A binder for the universal stress protein family protein from Actinomycetes faces a site of mixed chemistry. An exposed strand edge offers backbone hydrogen bonds, leucines alongside it offer a nonpolar surface, and charged side chains lie around both. The problem is to satisfy all three with one small fold, here a 63-residue minibinder. Every structure and binding outcome below is computed rather than measured.

Target sequence: MTIVVGHLATAEGQEALNAAIAEGERTGGEVVVVVSRRDGAVPETEDAELDQLGARFVDAGVTHQIRVVNESVDVADDLVSAALEVDADLLVIGLRRRSPVGKLILGSNAQRILLEAPCPVLAVKPARP

Starting binder sequence: QYPFPKELLEQAKVVTIDELIEAIDEMPGPLVIIYPVDKEKGYRVVRYEKPDGSIAYEPFRLV

Structure prediction before any mutation:
């Protein structure tokens, strides 16, 4: 079993990462984490970030891969392409609300992922404060 | 593919991309799984996480 998730700085992206780790724990599946980088311009800082990211999976006992996409143009395409390449069983995404008490929204990345995903998508609704 | 009881999935209403966010918002709990249905160009929505952290597979159905 293979699970694909993005490493995104946004709150919903972090919730997606948390959920992917939890699914890896529950299923014994491998998690492939996609790191989309627009420029690829800060290797040493980004290496420490990747080390910290990897440590979270090791600490949880979850088998993982980290895939870095340099000069990324489209985060949704990076995730869908990774899911195709690894024959993913699950894609994990986070959703956001218009405001803390507002309705859920599908951002452009989430909508494109849902339109193009080659497998089921686990969607994480925002945590409440 | 993600393991799931066939009979439960078949009970889930097929919704369009435009209906999908409302279906997700109506499901209880923080987690849903969205299954693409190629033939009907739609989606089935199931699953949520209970307050105790356990997983419940509940299909989104017509009211």
């Amino acid at each position: 079993m293979t699970i694909v998730v993005g490493h995104l700085a946004t709150a919903e992206g972090q919730e997606a990462l948390n959920a992917a780790i939890a699914e890896g724990e529950r299923t014994g599946g491998e998690v492939v984490v996609v790191v989309s980088r627009r420029d690829g311009a800060v290797p040493e800082t980004e290496d420490a970030e990747l080390d910290q990211l990897g440590a979270r999976f090791v600490d949880a006992g979850v088998t993982h891969q980290i895939r870095v996409v340099n000069e990324s143009v489209d985060v949704a395409d990076d995730l869908v392409s990774a899911a195709l390449e690894v024959d993913a069983d699950l894609l994990v995404i986070g959703l956001r609300r218009r405001s803390p008490v507002g309705k859920l929204i599908l951002g452009s990345n989430a909508q494109r992922i849902l339109l193009e995903a080659p497998c089921p998508v686990l969607a994480v609704k925002p945590a409440r404060p | 593919q993600y393991p799931f009881p066939k009979e439960l999935l078949e009970q889930a209403k097929v919704v369009t991309i435009d209906e999908l966010i409302e279906a997700i918002d109506e499901m209880p709990g923080p987690l849903v799984i969205i299954y693409p249905v190629d033939k009907e160009k739609g989606y089935r929505v199931v699953r949520y996480e209970k307050p105790d952290g356990s997983i419940a597979y509940e299909p989104f159905r017509l009211v």

In the starting model, the binder's second strand pairs with the target around Val121 and Ala123, while its second helix rests against target leucines. Each trial edits the baseline, the best design so far, which is initially this one.

## Trial 1: I21E+I24V

In the second helix, binder Ile21 packs against target Leu104, Ile105 and Leu106, and Ile24 against Leu95, Leu104 and Lys125. With I21E+I24V, the modelled complex stays about as stable as before, so the baseline stands. Glu21 loses Leu104 but hydrogen-bonds to the Leu106 backbone, and the smaller Val24 loses Leu95. The new polar contact may offset the lost packing.

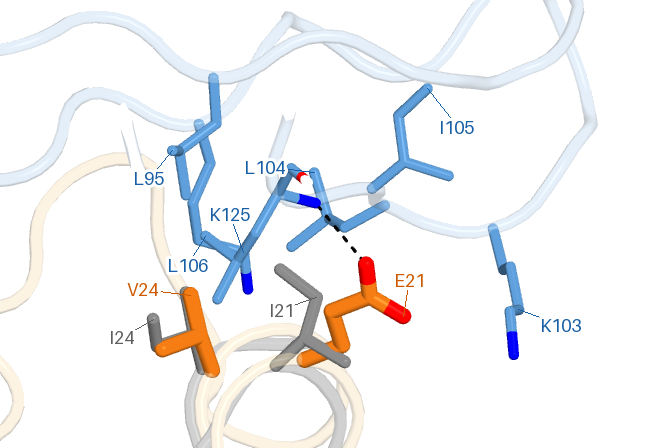
I21E+I24V near target Leu95, Leu104, Ile105, Leu106 and Lys125, with old side chains gray, new ones orange and target residues blue. Dashes in these pictures mark polar contacts in a single prediction; some don't hold up in repeat predictions, and the text doesn't count them.

## Trial 2: L8F+S54T

Binder Leu8, in the first helix, and Ser54, in the fourth strand, have no steady target contact. If L8F+S54T is made, predicted binding is comparable, and the baseline stays. Neither new residue engages the target, which probably explains the indifference.

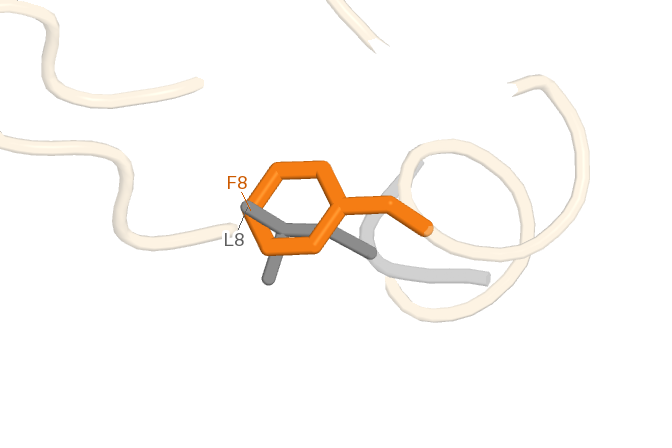
L8F, with no target residue close enough to draw.

## Trial 3: G29W+Y35P

The binder's loop residue Gly29 hydrogen-bonds through its backbone to target Lys125, and Tyr35, in the second strand, packs on Pro120. The G29W+Y35P variant shows reduced predicted binding and is discarded. Trp29 adds no contact, and Pro35 only grazes Pro120. Proline, lacking an amide hydrogen, may disturb the strand here, though tryptophan could also be responsible.

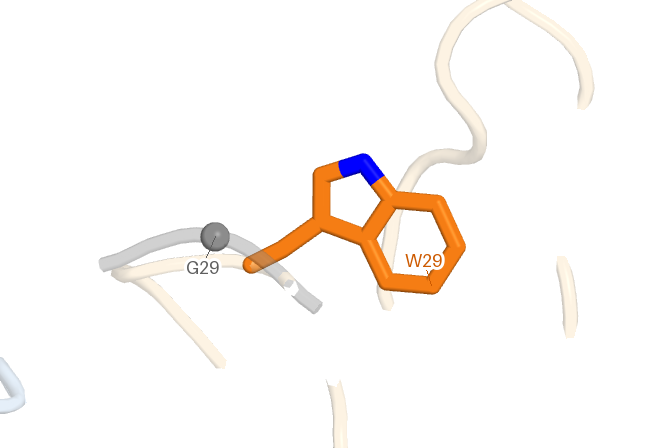
G29W, with no target residue close enough to draw.

## Trial 4: G29D+Y35A

The same binder residues change again, Gly29 with its bond to target Lys125 and Tyr35 with its Pro120 contact. Given G29D+Y35A, the model expects greatly improved binding, and this becomes the baseline. Asp29 and Ala35 keep those contacts. Elsewhere, binder Ile17 trades Leu115 for Leu106 and Leu114, and the Asp25 backbone bonds to Lys125. Aspartate may settle the loop in a favorable shape, but the local contacts do not explain the gain.

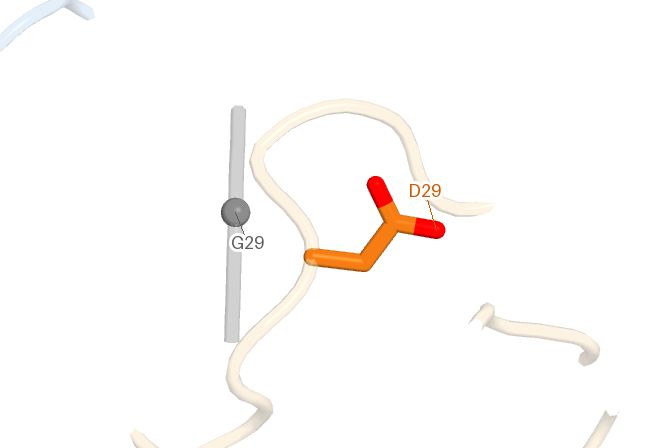
G29D, with no target residue close enough to draw.

## Trial 5: P30R+A35Y

Binder Pro30, in the loop, pairs backbone to backbone with target Lys125, and Ala35 touches Pro120. Owing to P30R+A35Y, the complex is predicted to strengthen, giving a new baseline that also retains Asp29. Arg30 adds a salt bridge to Glu15, another hydrogen bond to the Lys125 backbone and packing on Ala127. Its length and charge plausibly help, although the restored Tyr35, again on Pro120, may contribute.

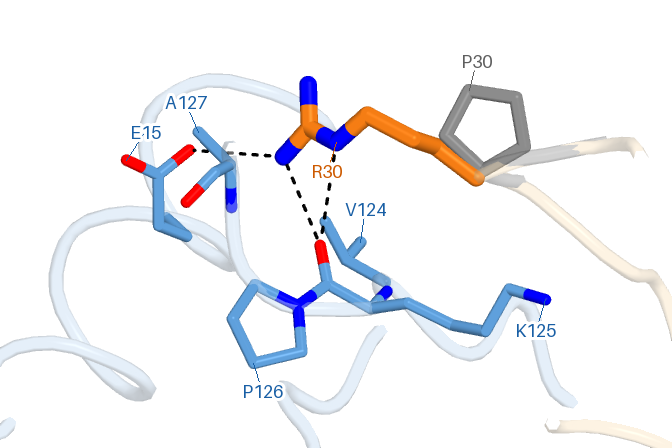
P30R near target Glu15, Lys125 and Ala127.

## Trial 6: I33L+P36E

Along the pairing strand, binder Ile33 only brushes the target, whereas Pro36 packs on Cys119 and Pro120. If I33L+P36E is made, binding is expected to be poorer, and the pair is dropped. Leu33 packs on Pro120 and Leu122, but Glu36 gives up both proline contacts, and binder Lys39 loses its bonds to the target backbone. A charge may be ill suited to this nonpolar spot.

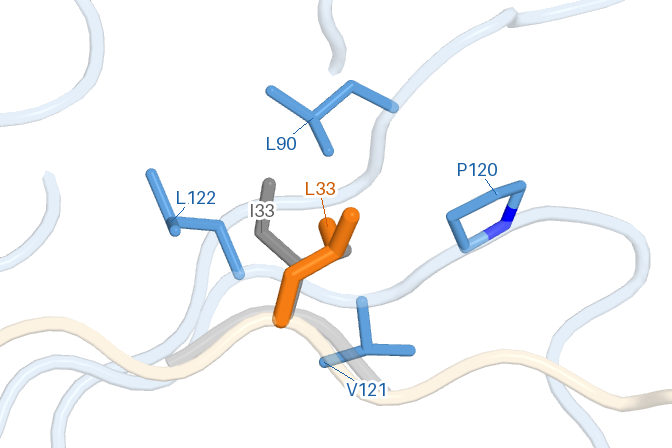
I33L near target Leu90, Pro120, Val121 and Leu122.

## Trial 7: L31I+K39N

Binder Leu31, in the pairing strand, packs on target Val124, and the loop residue Lys39 bonds to the backbones of Glu116 and Ala117. The L31I+K39N variant shows essentially unchanged predicted binding and is not adopted. Ile31 additionally reaches Leu122, while Asn39 keeps only the Ala117 bond. These small changes may cancel.

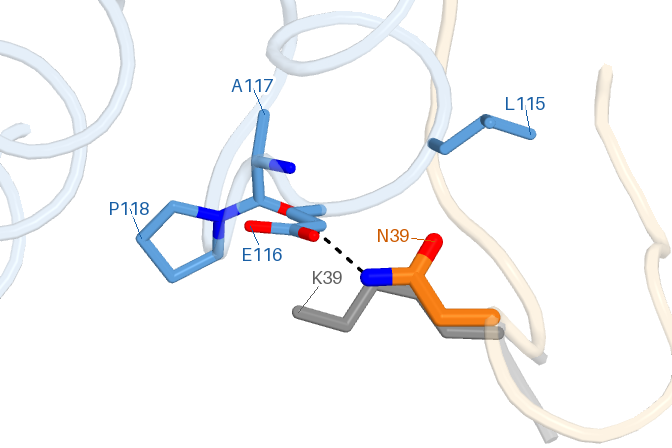
K39N near target Glu116 and Ala117.

## Trial 8: I24M+D29E

Binder Ile24 and Asp29 both hydrogen-bond to target Lys125 through their backbones. Given I24M+D29E, the model expects sharply diminished binding, so neither edit is kept. Both bonds survive and Met24 gains Leu95, but binder Asp25 loses its own bond to Lys125. The longer side chains may shift the helix end and loop.

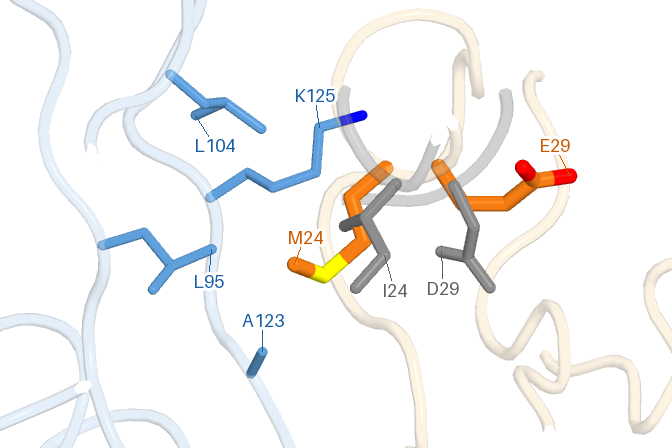
I24M+D29E near target Leu95, Leu104, Ala123 and Lys125.

## Trial 9: R30E+V32F

Binder Arg30 contacts target Glu15, Lys125 and Ala127, and Val32 pairs with the Ala123 backbone. Owing to R30E+V32F, the modelled complex weakens greatly, and the baseline holds. Glu30 retains only its backbone pairing and may be repelled by Glu15. Phe32 adds packing on Lys125, but its bulk could crowd the paired strands.

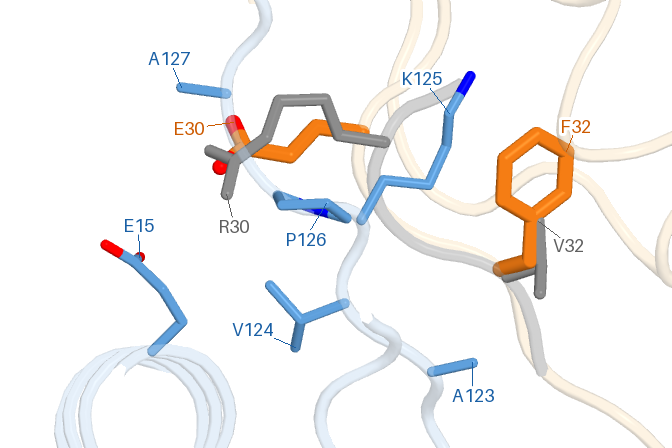
R30E+V32F near target Glu15, Ala123, Lys125 and Ala127.

## Trial 10: D18E+L31M

Binder Asp18, in the second helix, grazes target Leu106, and Leu31 rests on Val124. If D18E+L31M is made, predicted binding is much poorer, and the variant is set aside. Glu18 has no steady contact. Met31 adds Leu122, yet neighboring binder Arg30 loses Ala127 and one Lys125 bond, suggesting that the longer chain displaces the loop.

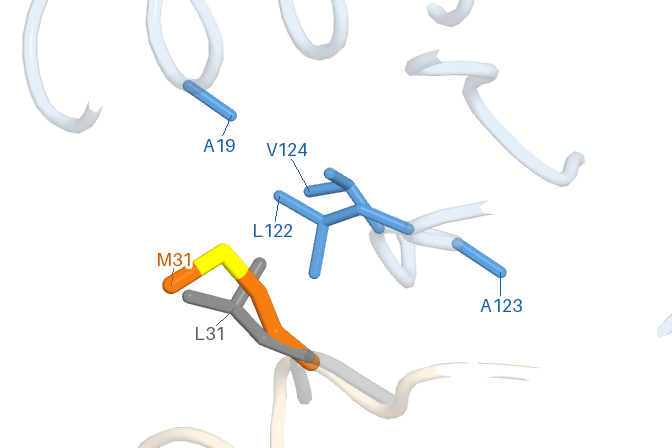
L31M near target Ala19, Leu122 and Val124.

## Trial 11: R30K+V32L

The edits fall on binder Arg30, salt-bridged to target Glu15, and Val32, paired with Ala123. The R30K+V32L variant shows greatly reduced predicted binding and is rejected. Lys30 preserves the salt bridge and touches Val124, but loses Ala127 and the extra Lys125 bond. Leu32 packs on Lys125. Positive charge alone seems insufficient, and both this pair and trial 9 enlarge position 32.

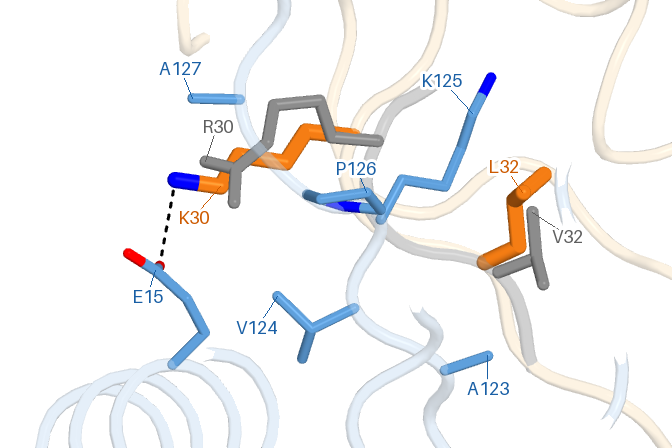
R30K+V32L near target Glu15, Ala123, Val124 and Lys125.

## Trial 12: D25N+L31W

Binder Asp25, in the second helix, forms a salt bridge with target Arg97 and contacts Leu104 and Lys125, while Leu31 touches Val124. Given D25N+L31W, the model expects much diminished binding, leaving the baseline in place. Neutral Asn25 keeps Leu104 and gains Lys103, but loses Arg97 and Lys125. Trp31 adds Ala19 and Leu122, while binder Arg30 loses contacts as it does with Met31. Lost charge and added bulk could both matter.

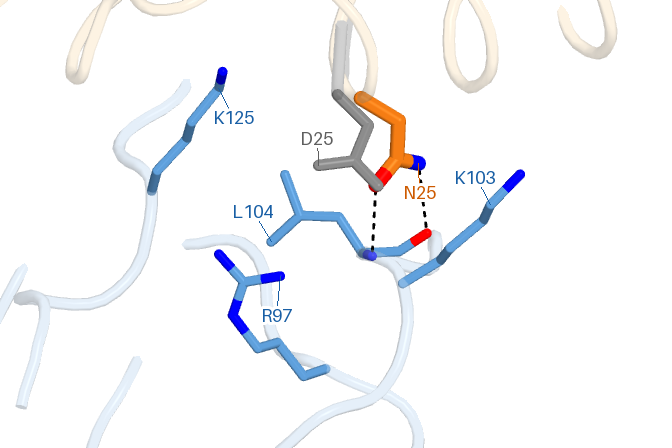
D25N near target Arg97, Lys103, Leu104 and Lys125.

## Trial 13: D29I+L62S

Binder Asp29 bonds through its backbone to target Lys125, and Leu62, in the fourth strand, skims Leu115. Owing to D29I+L62S, the complex is predicted to weaken severely, and the pair is discarded. Ile29 keeps the bond, Ser62 has no steady contact, and binder Pro36 loses Cys119 and Pro120. The edited residues' contacts explain little, though branched isoleucine may strain the loop.

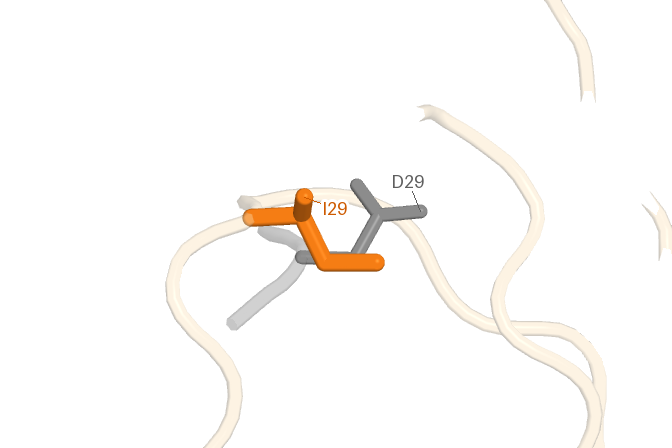
D29I, with no target residue close enough to draw.

## Trial 14: I17F+I21V

On the helix face, binder Ile17 packs against target Leu106, Gln111 and Leu114, and Ile21 against Leu104 and Leu106. If I17F+I21V is made, expected binding is far poorer, so both isoleucines stay. Val21 keeps its partners, but Phe17 exchanges Leu114 for Leu115. The ring may seat the helix differently.

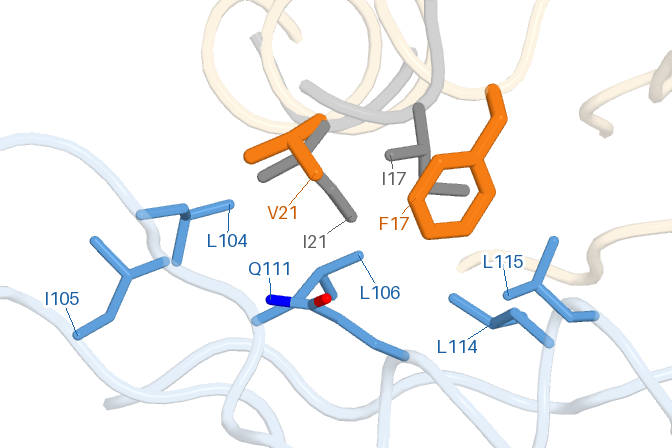
I17F+I21V near target Leu104, Leu106, Gln111, Leu114 and Leu115.

## Trial 15: D25F+I34L

Binder Asp25 bridges to target Arg97 and contacts Leu104 and Lys125, and Ile34 pairs with the Val121 backbone. The D25F+I34L variant shows reduced predicted binding and is not carried forward. Leu34 maintains the pairing. Phe25 spreads over Leu95, Arg96, Arg97, Lys125 and Pro126, but this broad packing apparently does not replace the salt bridge and the hydrogen bond to Leu104.

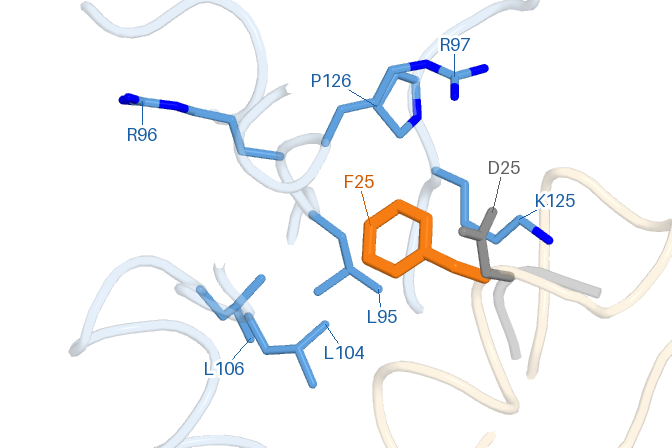
D25F near target Leu95, Arg96, Arg97, Lys125 and Pro126.

## Trial 16: D18S+R30G

Binder Asp18 lightly touches target Leu106, and Arg30 engages Glu15, Lys125 and Ala127. Given D18S+R30G, the model expects strongly diminished binding, and the baseline remains. Ser18 has no steady contact, Gly30 keeps only the backbone pairing, and the binder shifts on the target. Glycine may leave the loop too flexible.

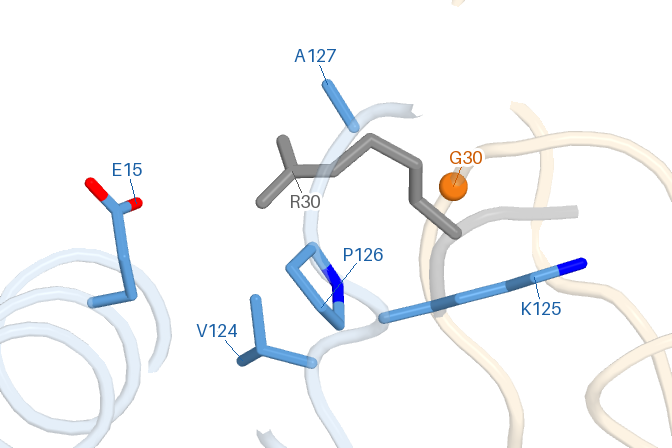
R30G near target Glu15, Lys125 and Ala127.

## Trial 17: R30P+V32P

Binder Arg30, with its salt bridge to target Glu15, changes alongside Val32, the partner of Ala123. With R30P+V32P, the modelled complex stays about as stable as before, and the baseline is retained. The salt bridge disappears, but both prolines keep backbone bonds, Pro32 packs on Lys125, and binder Leu31 and Ile33 gain Leu122. Rigidity and packing may compensate, so arginine appears dispensable in this setting.

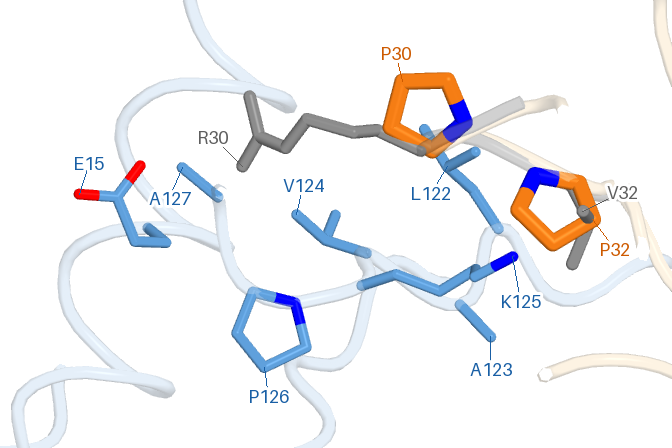
R30P+V32P near target Glu15, Leu122, Ala123 and Lys125.

## Trial 18: I17L+M27E

Binder Ile17 packs on target Leu106, Gln111 and Leu114, and the loop residue Met27 bonds through its backbone to Lys125. If I17L+M27E is made, predicted binding is much poorer, and neither edit is kept. Glu27 retains the bond, while Leu17, like Phe17, trades Leu114 for Leu115. Isoleucine's shape may matter, although the new charge could share responsibility.

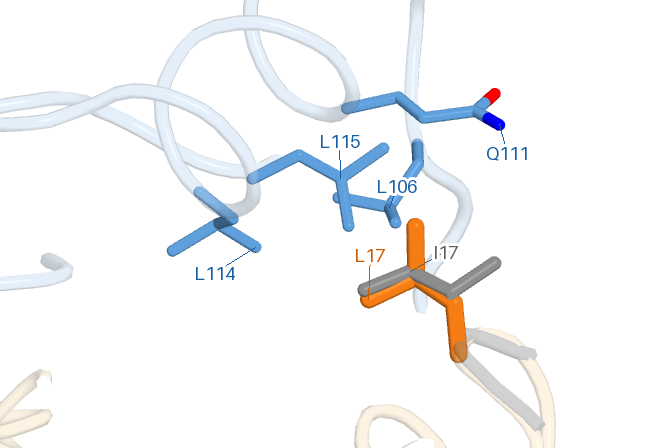
I17L near target Leu106, Gln111, Leu114 and Leu115.

## What the predictions favor

The best design comes from trial 5 and differs from the start by G29D+P30R. Its interface is modelled with confidence, and its predicted binding is far better than the starting design's.

Final binder sequence: QYPFPKELLEQAKVVTIDELIEAIDEMPDRLVIIYPVDKEKGYRVVRYEKPDGSIAYEPFRLV

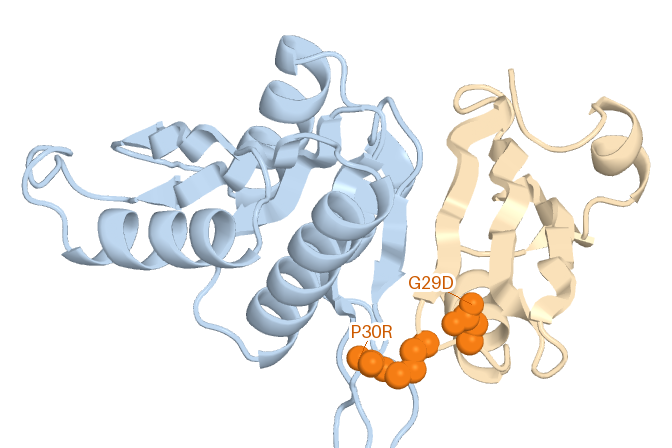
The final complex, with the target pale blue, the binder pale orange and side chains that differ from the start as orange spheres.

Because every trial pairs two edits, single-residue preferences remain inferences. The predictions favor a binder whose residues 30, 32 and 34 pair with the backbones of target Lys125, Ala123 and Val121, while backbone groups at 24, 25, 27 and 29 gather around Lys125. Binder Tyr35 and Pro36 cover target Pro120, and Lys39 and Arg44 bond to the target backbone from Leu114 to Ala117.

Among binder side chains, the models prefer isoleucine at 17 against the target's leucines, aspartate at 25 facing Arg97, and aspartate at 29 in the loop. Ile21 packs on Leu104 and Leu106, though glutamate is tolerated there alongside Val24. Position 30 suits arginine reaching Glu15, or proline when 32 is also proline. Position 31 suits leucine or isoleucine. The changes to avoid, on this computed evidence, are longer or bulkier residues at 31 and 32, loss of the charge at 25, replacement of Ile17 or Asp29, glutamate, lysine or glycine at 30, proline at 35 and glutamate at 36.